Client: The site I'm looking at centres on an arginine near the start of a helix, in an NlpC/P60 domain-containing protein from Arcobacteraceae. The binder is an antibody Fv, and each chain is numbered sequentially.

Target: MISRFIGIPFVSKGRTFRGCDCYGLVKLYYKEVLNIEIPETVITAEQPRRTFANYLNEISKNWTSTVPSKNAVVAMAVNAEHPTLITHFAVMIDDKRFIDTRENMSSYLTSINDEKIKNQIKGFYKWQH

Starting design: VH: EVQLEESGPELVRPGTSVKISCKASGYFKKFFTLGWVKQRPGHGFEWIGDIGIYYIFSTNNEKFRGKAILTADTSSSTAYMQLSSLTSEDSAVYFCAREPNKISWFTYWGQGTSVTVSS VL: DIVLTQAAFSNPVTLGASASISCRSSKSLRTTDGDVELYWYLQKPGQSPQLLIYQSSKRFSGAPDRFSGSGSGTDFTLRISRVEAEDVGVYYCAQDKLIPLTFGGGTKLEIK

Folding the sequences together gives this model.
């Protein structure tokens, strides 16, 4: 099951196993693993203020803050110049590890305790429906 | 719709601090942001930063790092901006503004707070 | 930072005539998804700015239908058909593609 989500090429606005971006990966996981269609919205590094506004709107409607746990969405601020600006998302596969994807990479497994990553993590969210 | 009411005019001396406010009223969703914008004659508008009222965070224009501190009080739906170490360059009208849900442009604007720094 | 350039004054126009206001961006405001993050505001004398056009060409519902916008890259135009006396003010373009959010210097609409 999880191996399907590793090695997917990064494609801006991609929503398939042939290519996805960070939000595409989350949508694909939720559809395939949980049978949940999460809403489409603009989530992209190209539009950080719009992405952040959409993140806030989405969490107000459909998500509850939680601890690191299987299937939780990881919310991240990936621009060091704006350390509170949440624009990036990934999905937990257990209490410690999540599947991530970044521009110019394929999707990969990493840990919430990874020294390069842990300071980017700003919250964990569970689907509330 | 949403109304934004800013605090009144400030006449202050150089080297001091001032704190101005923006209170949101009317219908709005639980998680929204307010932005702060500076307007000086001859300099146009400069974005200072955004702040979330219910999910407290701030994102500042690097130009204003150390000058402007954004805070908020969720229970009163009020955003604050503190300007420190005031100089004549800080004399301006300061607007707060809000975007509608799902879109990231300023649709609702406060009336502006005039700050005058004079010796 | 993305720099937006506007002329300080429009060509003076007669009431009821059409006017155009230009904005040039130092970088493309078009995303790979096809969004165009250029916005038009009007500031009337003594008032707060009001949104007229969002995403280059979409008219905000609170704006009169005589306002329209165009452009998809670096060159943008706000058009005002049948200029009215209440259209007097300063018109600003703004971009919201990249942080920091930036504004043009403003173009004052003048009536003959």
């Amino acid at each position: 099951m999880i191996s399907r989500f590793i090695g997917i090429p990064f494609v801006s606005k991609g929503r398939t196993f042939r290519g996805c971006d960070c939000y595409g990966l989350v949508k694909l996981y939720y559809k395939e693993v949980l049978n949940i269609e999460i809403p489409e919205t603009v989530i992209t590094a190209e539009q950080p203020r719009r992405t952040f506004a959409n993140y806030l709107n989405e969490i107000s409607k459909n998500w509850t803050s939680t601890v690191p746990s299987k299937n939780a969405v990881v919310a991240m601020a990936v621009n060091a110049e704006h350390p509170t600006l949440i624009t990036h998302f990934a999905v937990m596969i257990d209490d410690k590890r999540f599947i991530d994807t970044r521009e110019n990479m394929s999707s990969y497994l990493t840990s919430i305790n990874d020294e390069k990553i842990k300071n980017q993590i700003k919250g964990f969210y569970k689907w509330q429906h | 719709e949403v109304q934004l009411e800013e605090s009144g005019p400030e006449l202050v001396r150089p080297g001091t601090s001032v704190k101005i406010s923006c209170k949101a009223s009317g219908y709005f969703k639980k998680f929204f942001t307010l932005g702060w914008v500076k307007q000086r004659p001859g300099h146009g508008f400069e974005w200072i930063g955004d702040i979330g009222i219910y999910y407290i965070f701030s994102t500042n224009n690097e130009k204003f790092r150390g000058k402007a501190i954004l805070t908020a009080d969720t229970s009163s739906s009020t955003a604050y901006m503190q300007l420190s170490s005031l100089t004549s360059e800080d004399s301006a009208v300061y607007f707060c503004a809000r975007e509608p849900n799902k879109i990231s442009w300023f649709t609702y604007w406060g009336q502006g707070t005039s700050v005058t720094v004079s010796s | 930072d993305i720099v937006l350039t506007q002329a300080a004054f429009s060509n003076p126009v007669t009431l009821g005539a059409s006017a155009s206001i230009s904005c040039r961006s130092s970088k493309s405001l078009r995303t790979t998804d096809g969004d165009v993050e250029l916005y038009w505001y009007l500031q009337k004398p003594g008032q707060s700015p009001q949104l007229l056009i969002y995403q280059s060409s979409k008219r905000f519902s609170g704006a009169p239908d005589r306002f329209s916008g165009s452009g998809s890259g670096t060159d943008f135009t706000l058009r005002i058909s049948r200029v009215e006396a209440e259209d007097v003010g300063v018109y600003y373009c703004a971009q919201d593609k990249l942080i920091p959010l930036t504004f043009g210097g403003g173009t004052k609409l003048e009536i003959k």

Consultant: That is the target's Arg49, initially paired with heavy-chain Asp50 and light-chain Asp96. Every structure and binding effect here is computed, with nothing measured. Each round is compared with the template, the best design so far.

Client: What about heavy-chain Gly52 to Leu and Ser104 to Phe, with light-chain Thr32 to Ser?

Consultant: Together they are predicted to be strongly deleterious, with no reliable pose. Thr32, in CDR-L1, hydrogen-bonds to the target's Ser12 and Glu46. The heavy-chain mutations add bulk where there is little or no target contact, so crowding is possible.

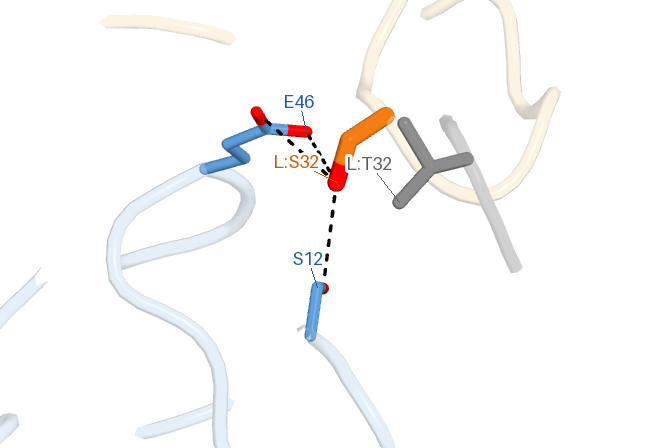
Light-chain Thr32 to Ser near target Ser12 and Glu46, with the old side chain gray, the new orange and target residues blue. Here and below, any dashes link polar atoms that lie close in one sampled model; some don't hold up in repeat predictions, and the text doesn't count them.

Client: And heavy-chain Phe31 to Arg with Asn101 to Phe?

Consultant: That is expected to be a weaker binder. Arg31, in CDR-H1, gains a hydrogen bond to the target's Ser60 backbone, and Phe101, in CDR-H3, packs against target Asn57, which the asparagine only grazes. These added contacts don't explain the decline.

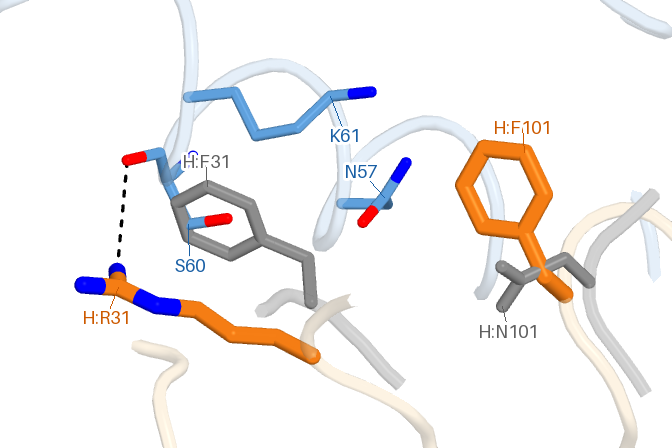
Heavy-chain Phe31 to Arg and Asn101 to Phe beside target Asn57, Ser60 and Lys61.

Client: How does heavy-chain Phe57 to Tyr fare with light-chain Thr32 to Ser?

Consultant: The pair is predicted to be beneficial and enters the template. Tyr57, in CDR-H2, keeps contact with the target's Phe52 and Thr84 and adds Leu56 and Ile86. It also hydrogen-bonds to the Thr84 backbone, while heavy-chain Ser58 loses its bond to that residue. Ser32 keeps its bonds to target Glu46 but releases Ser12. Broader packing may help, though neither mutation can claim the gain alone.

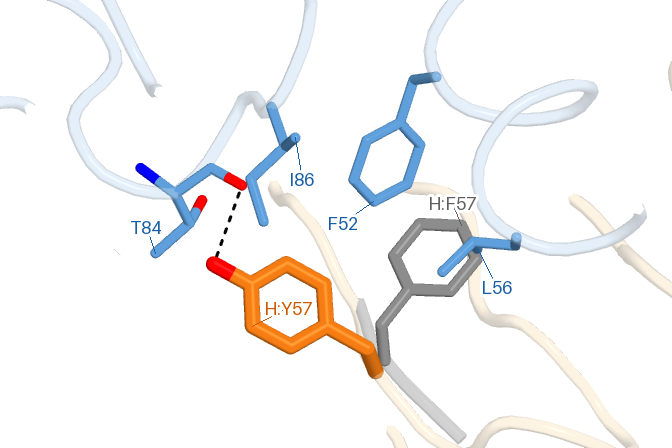
Heavy-chain Phe57 to Tyr among target Phe52, Leu56, Thr84 and Ile86.

Client: Suppose we change heavy-chain Tyr57 to Leu and light-chain Asp33 to Tyr.

Consultant: A weaker binder is expected. Leu57 retains only target Leu56, and heavy-chain Tyr55 loses target Tyr125. Tyr33 spreads over more of the target and hydrogen-bonds to Gln47, but gives up the salt bridge to Lys13. The losses may outweigh that extra surface.

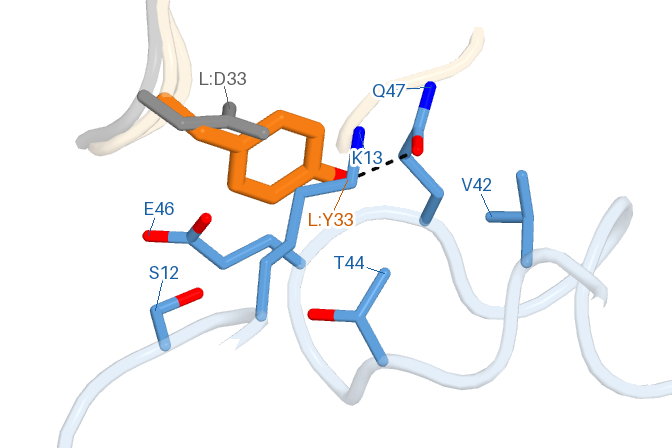
Light-chain Asp33 to Tyr near target Lys13, Thr44, Glu46 and Gln47.

Client: What of heavy-chain Phe32 to Pro and Tyr54 to Arg, plus light-chain Ser32 to Tyr?

Consultant: These are predicted to be severely deleterious, leaving the placement uncertain. In the template, Phe32 lies against the target's Asn57, Ser60 and Lys61, Tyr54 skims Ser60, and Ser32 bonds to Glu46. Proline could distort CDR-H1, and tyrosine may not fit the serine's space.

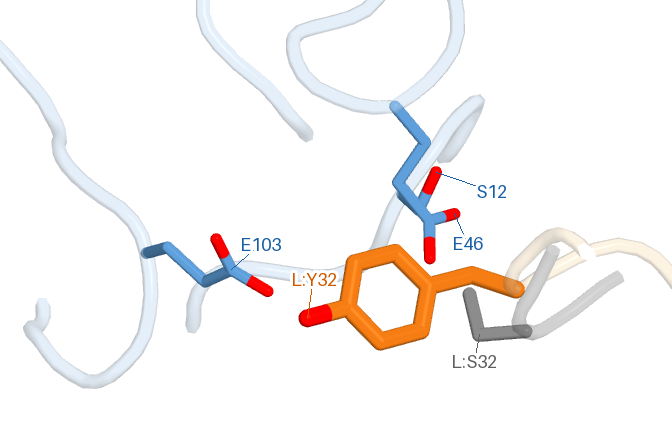
Light-chain Ser32 to Tyr overlaid near target Ser12, Glu46 and Glu103.

Client: How about heavy-chain Trp105 to Thr, with light-chain Asp96 to Asn and Lys97 to Tyr?

Consultant: That is expected to be a much weaker binder, without a dependable pose. Trp105 and Lys97 have only marginal target contact, but Asp96, in CDR-L3, forms a salt bridge with the target's Arg49. Asparagine keeps the shape and drops the charge, a plausible contributor.

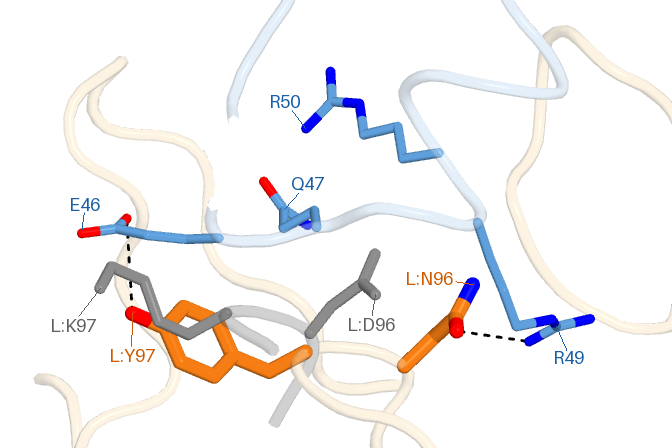
Light-chain Asp96 to Asn and Lys97 to Tyr near target Glu46, Gln47, Arg49 and Arg50.

Client: And heavy-chain Tyr55 to Asp with Glu99 to Tyr?

Consultant: They are predicted to be strongly deleterious, and no convincing complex emerges. Tyr55, in CDR-H2, rests on the target's Ile59 and Tyr125, a greasy patch probably ill suited to aspartate. Glu99, in CDR-H3, supplies another salt bridge to Arg49, which tyrosine cannot make.

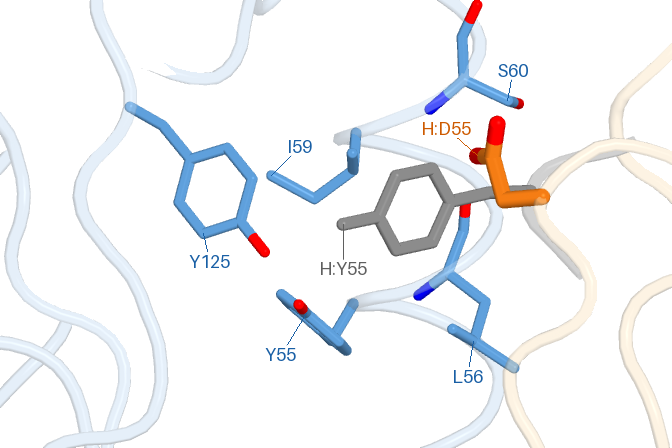
Heavy-chain Tyr55 to Asp overlaid near target Leu56, Ile59 and Tyr125.

Client: What if CDR-H3 takes heavy-chain Glu99 to Met, Pro100 to Asp and Asn101 to Leu?

Consultant: The result is expected to be a weaker binder. The pose shifts, and Leu101 gains packing on the target's Ala53 and Leu56. However, Met99 only brushes Arg49, heavy-chain Trp47 loses that arginine, and Asp100, like the proline, has no steady target contact. Hydrophobic gains apparently don't repay the lost charge pairing.

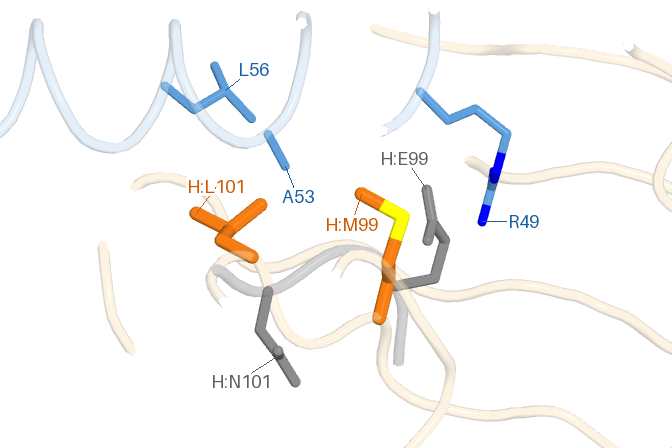
Heavy-chain Asn101 to Leu and Glu99 to Met near target Arg49, Ala53 and Leu56.

Client: Consider heavy-chain Tyr54 to Asp and Tyr55 to Trp, with light-chain Asp96 to Gly.

Consultant: That combination is predicted to be highly deleterious, with its pose unresolved. Glycine removes an acid from the target's Arg49, and tryptophan may be too large where Tyr55 meets Ile59 and Tyr125. Tyr54 has little contact to lose.

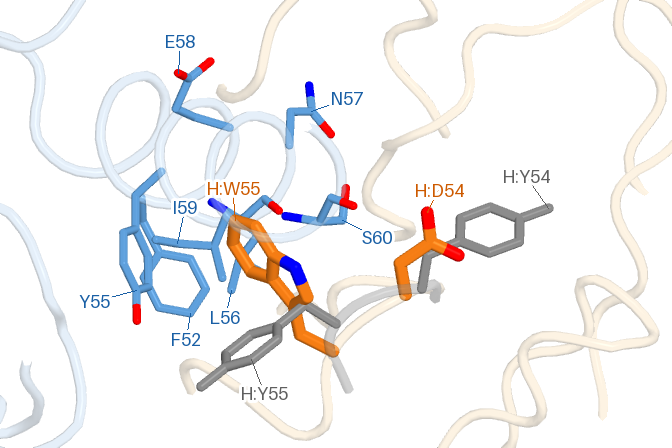
Heavy-chain Tyr55 to Trp and Tyr54 to Asp overlaid near target Leu56, Ile59 and Ser60.

Client: What about heavy-chain Tyr54 to Ser, Tyr55 to Phe and Tyr57 to Asp?

Consultant: This is expected to be a stronger binder, and all three join the template. Phe55 gives up a hydrogen bond to the target's Tyr125 but packs on Leu56, Ile59, Ser60 and Tyr125, so a plain ring seems to suit this largely hydrophobic patch. Ser54 stays peripheral. Asp57 loses the tyrosine's packing and hydrogen bond, so a ring there appears dispensable in this combination. The individual contributions remain unknown.

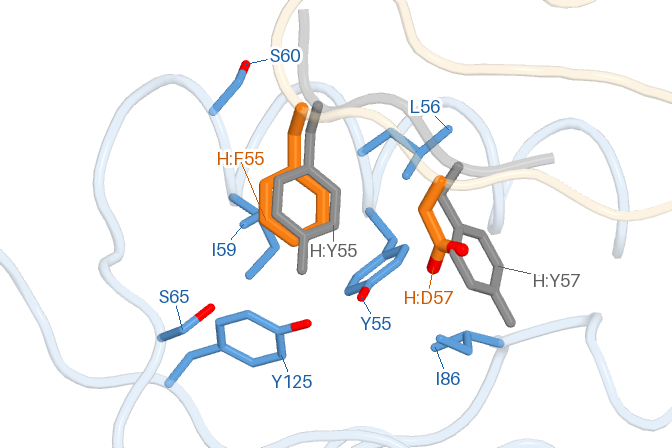
Heavy-chain Tyr55 to Phe and Tyr57 to Asp near target Leu56, Ile59, Ile86 and Tyr125.

Client: And heavy-chain Asn101 to Tyr, with light-chain Asp33 to Trp and Glu37 to His?

Consultant: A far weaker binder is expected, with no trustworthy pose. Asn101 sits against the target's Asn57, where a ring adds bulk. Perhaps more importantly, CDR-L1 loses two acids: Asp33 pairs with target Lys13, while Glu37 pairs with Arg50 and hydrogen-bonds to Gln47.

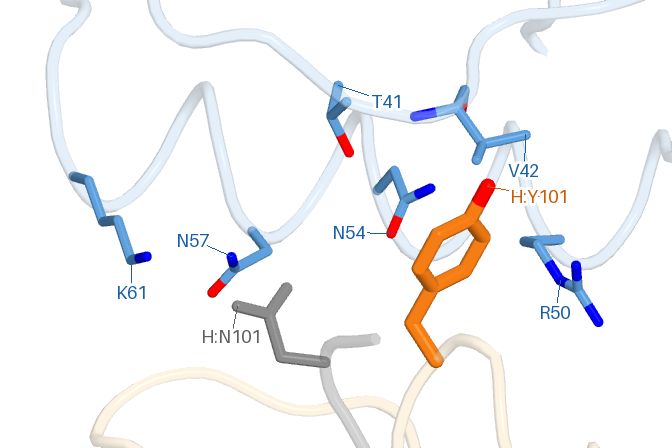
Heavy-chain Asn101 to Tyr overlaid near target Arg50, Asn54 and Asn57.

Client: How do heavy-chain Phe106 to Leu and light-chain Leu101 to Lys fare?

Consultant: They are predicted to be strongly deleterious, and the binder finds no clear placement. Leu101, in CDR-L3, packs on the target's Arg49, so lysine would put like charges together. Phe106 only skims that arginine but may support the pocket around it.

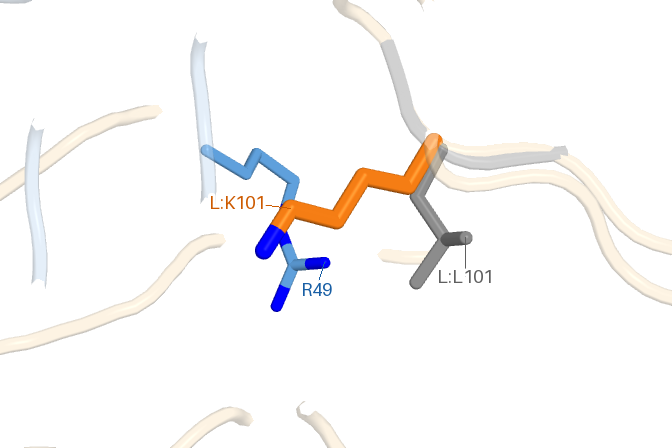
Light-chain Leu101 to Lys overlaid beside target Arg49.

Client: What about heavy-chain Phe55 to Tyr and Ser58 to His, with light-chain Asp96 to Leu?

Consultant: This is expected to be a much weaker binder, again lacking a credible pose. Earlier templates accommodate Tyr55, so suspicion falls more on losing Asp96's salt bridge to the target's Arg49, or on enlarging Ser58, which lies lightly against Phe52 and Thr84.

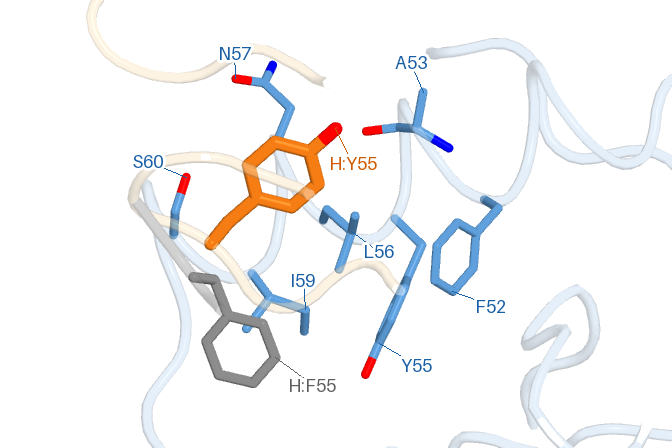
Heavy-chain Phe55 to Tyr overlaid near target Leu56, Ile59 and Ser60.

Client: And heavy-chain Phe31 to Gly with Asp50 to Gln?

Consultant: The pair is predicted to be severely deleterious, with no settled pose. In this template, Phe31 covers the target's Asn57, Ser60 and Lys61, and Asp50, in CDR-H2, bridges to Arg49. Glycine removes the packing surface and glutamine the charge, and either could matter.

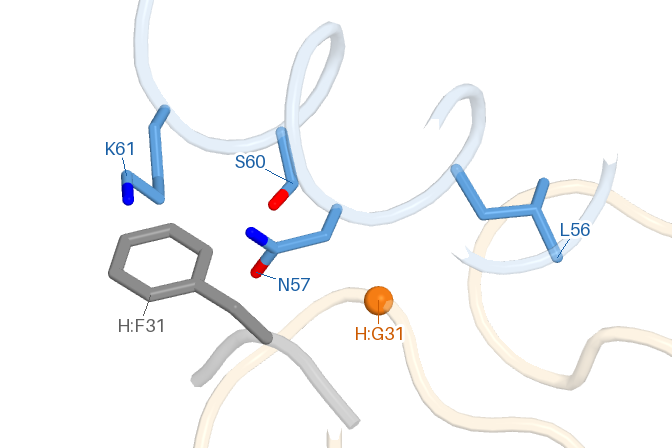
Heavy-chain Phe31 to Gly near target Asn57, Ser60 and Lys61.

Client: Suppose we make heavy-chain Phe55 to Ile and light-chain Asp33 to Glu.

Consultant: That is predicted to be deleterious. Ile55 keeps the target's Leu56, Ile59 and Ser60 but misses Tyr125. Glu33 touches Lys13 without the salt bridge, and light-chain Asp35 loses its bonds to target Gln47 and Arg50. Reach and geometry seem to matter even when the chemistry is conserved.

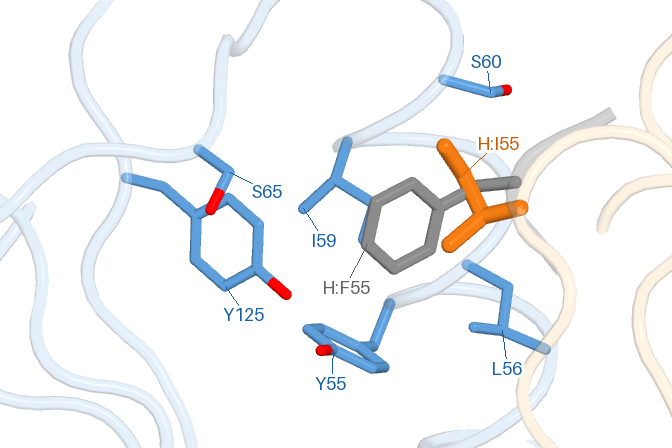
Heavy-chain Phe55 to Ile near target Leu56, Ile59, Ser60 and Tyr125.

Client: What of heavy-chain Ser104 to Asn, with light-chain Lys97 to Arg and Leu101 to Arg?

Consultant: They are predicted to be highly deleterious, and the pose is in doubt. Ser104 lies against the target's Arg50, perhaps with little room to grow, while Lys97 is peripheral. Replacing Leu101 again brings positive charge toward Arg49, which would probably repel it.

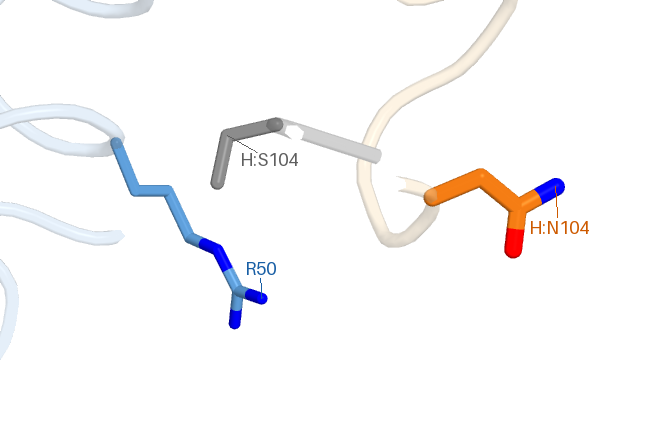
Heavy-chain Ser104 to Asn overlaid beside target Arg50.

Client: And light-chain Thr31 to Val with Leu101 to Ile?

Consultant: A much weaker binder is expected. Val31 still packs on the target's Glu46 and Gln47, and Ile101 on Arg49. Elsewhere, some contacts appear and others vanish, including light-chain Asp35's hydrogen bond to Gln47. Losing a hydroxyl or moving a branch could disturb the loops, but the contacts don't explain so large a drop.

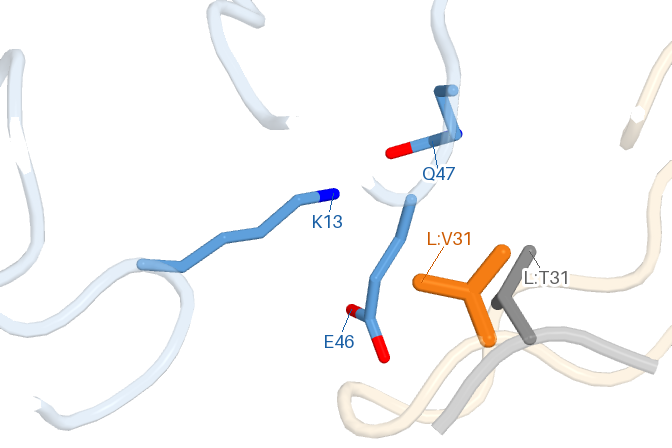
Light-chain Thr31 to Val near target Lys13, Glu46 and Gln47.

Client: Which design comes out best overall?

Consultant: The template from round ten, carrying heavy-chain Tyr54 to Ser, Tyr55 to Phe and Phe57 to Asp, plus light-chain Thr32 to Ser. It is expected to be a much stronger binder than the start, though its modelled interface is only moderately confident.

Final design: VH: EVQLEESGPELVRPGTSVKISCKASGYFKKFFTLGWVKQRPGHGFEWIGDIGISFIDSTNNEKFRGKAILTADTSSSTAYMQLSSLTSEDSAVYFCAREPNKISWFTYWGQGTSVTVSS VL: DIVLTQAAFSNPVTLGASASISCRSSKSLRTSDGDVELYWYLQKPGQSPQLLIYQSSKRFSGAPDRFSGSGSGTDFTLRISRVEAEDVGVYYCAQDKLIPLTFGGGTKLEIK

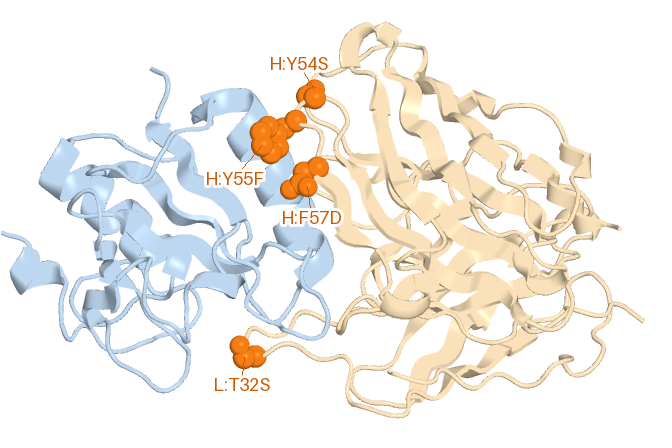
The final complex, with the target pale blue, the binder pale orange and side chains differing from the start as orange spheres.

Client: So what does this target want from a binder?

Consultant: The predictions favor surrounding its Arg49 with acids, at heavy-chain Asp50 and Glu99 and light-chain Asp96, and with packing from heavy-chain Trp47 and light-chain Leu101. They also favor light-chain Asp33 facing target Lys13, Asp35 and Glu37 facing Gln47 and Arg50, and a small hydroxyl side chain at light-chain 32 for Glu46.

Further along the target's helix, the favored partners are aromatic: heavy-chain Phe31 over Asn57, Ser60 and Lys61, and Phe55 over Leu56, Ile59 and Tyr125. Heavy-chain 54 and 57 can be small and polar.

The predictions argue against removing the acids around Arg49, bringing positive charge near it, or assuming that conservative swaps are harmless. Because every round combines mutations, these preferences remain inferences about individual positions.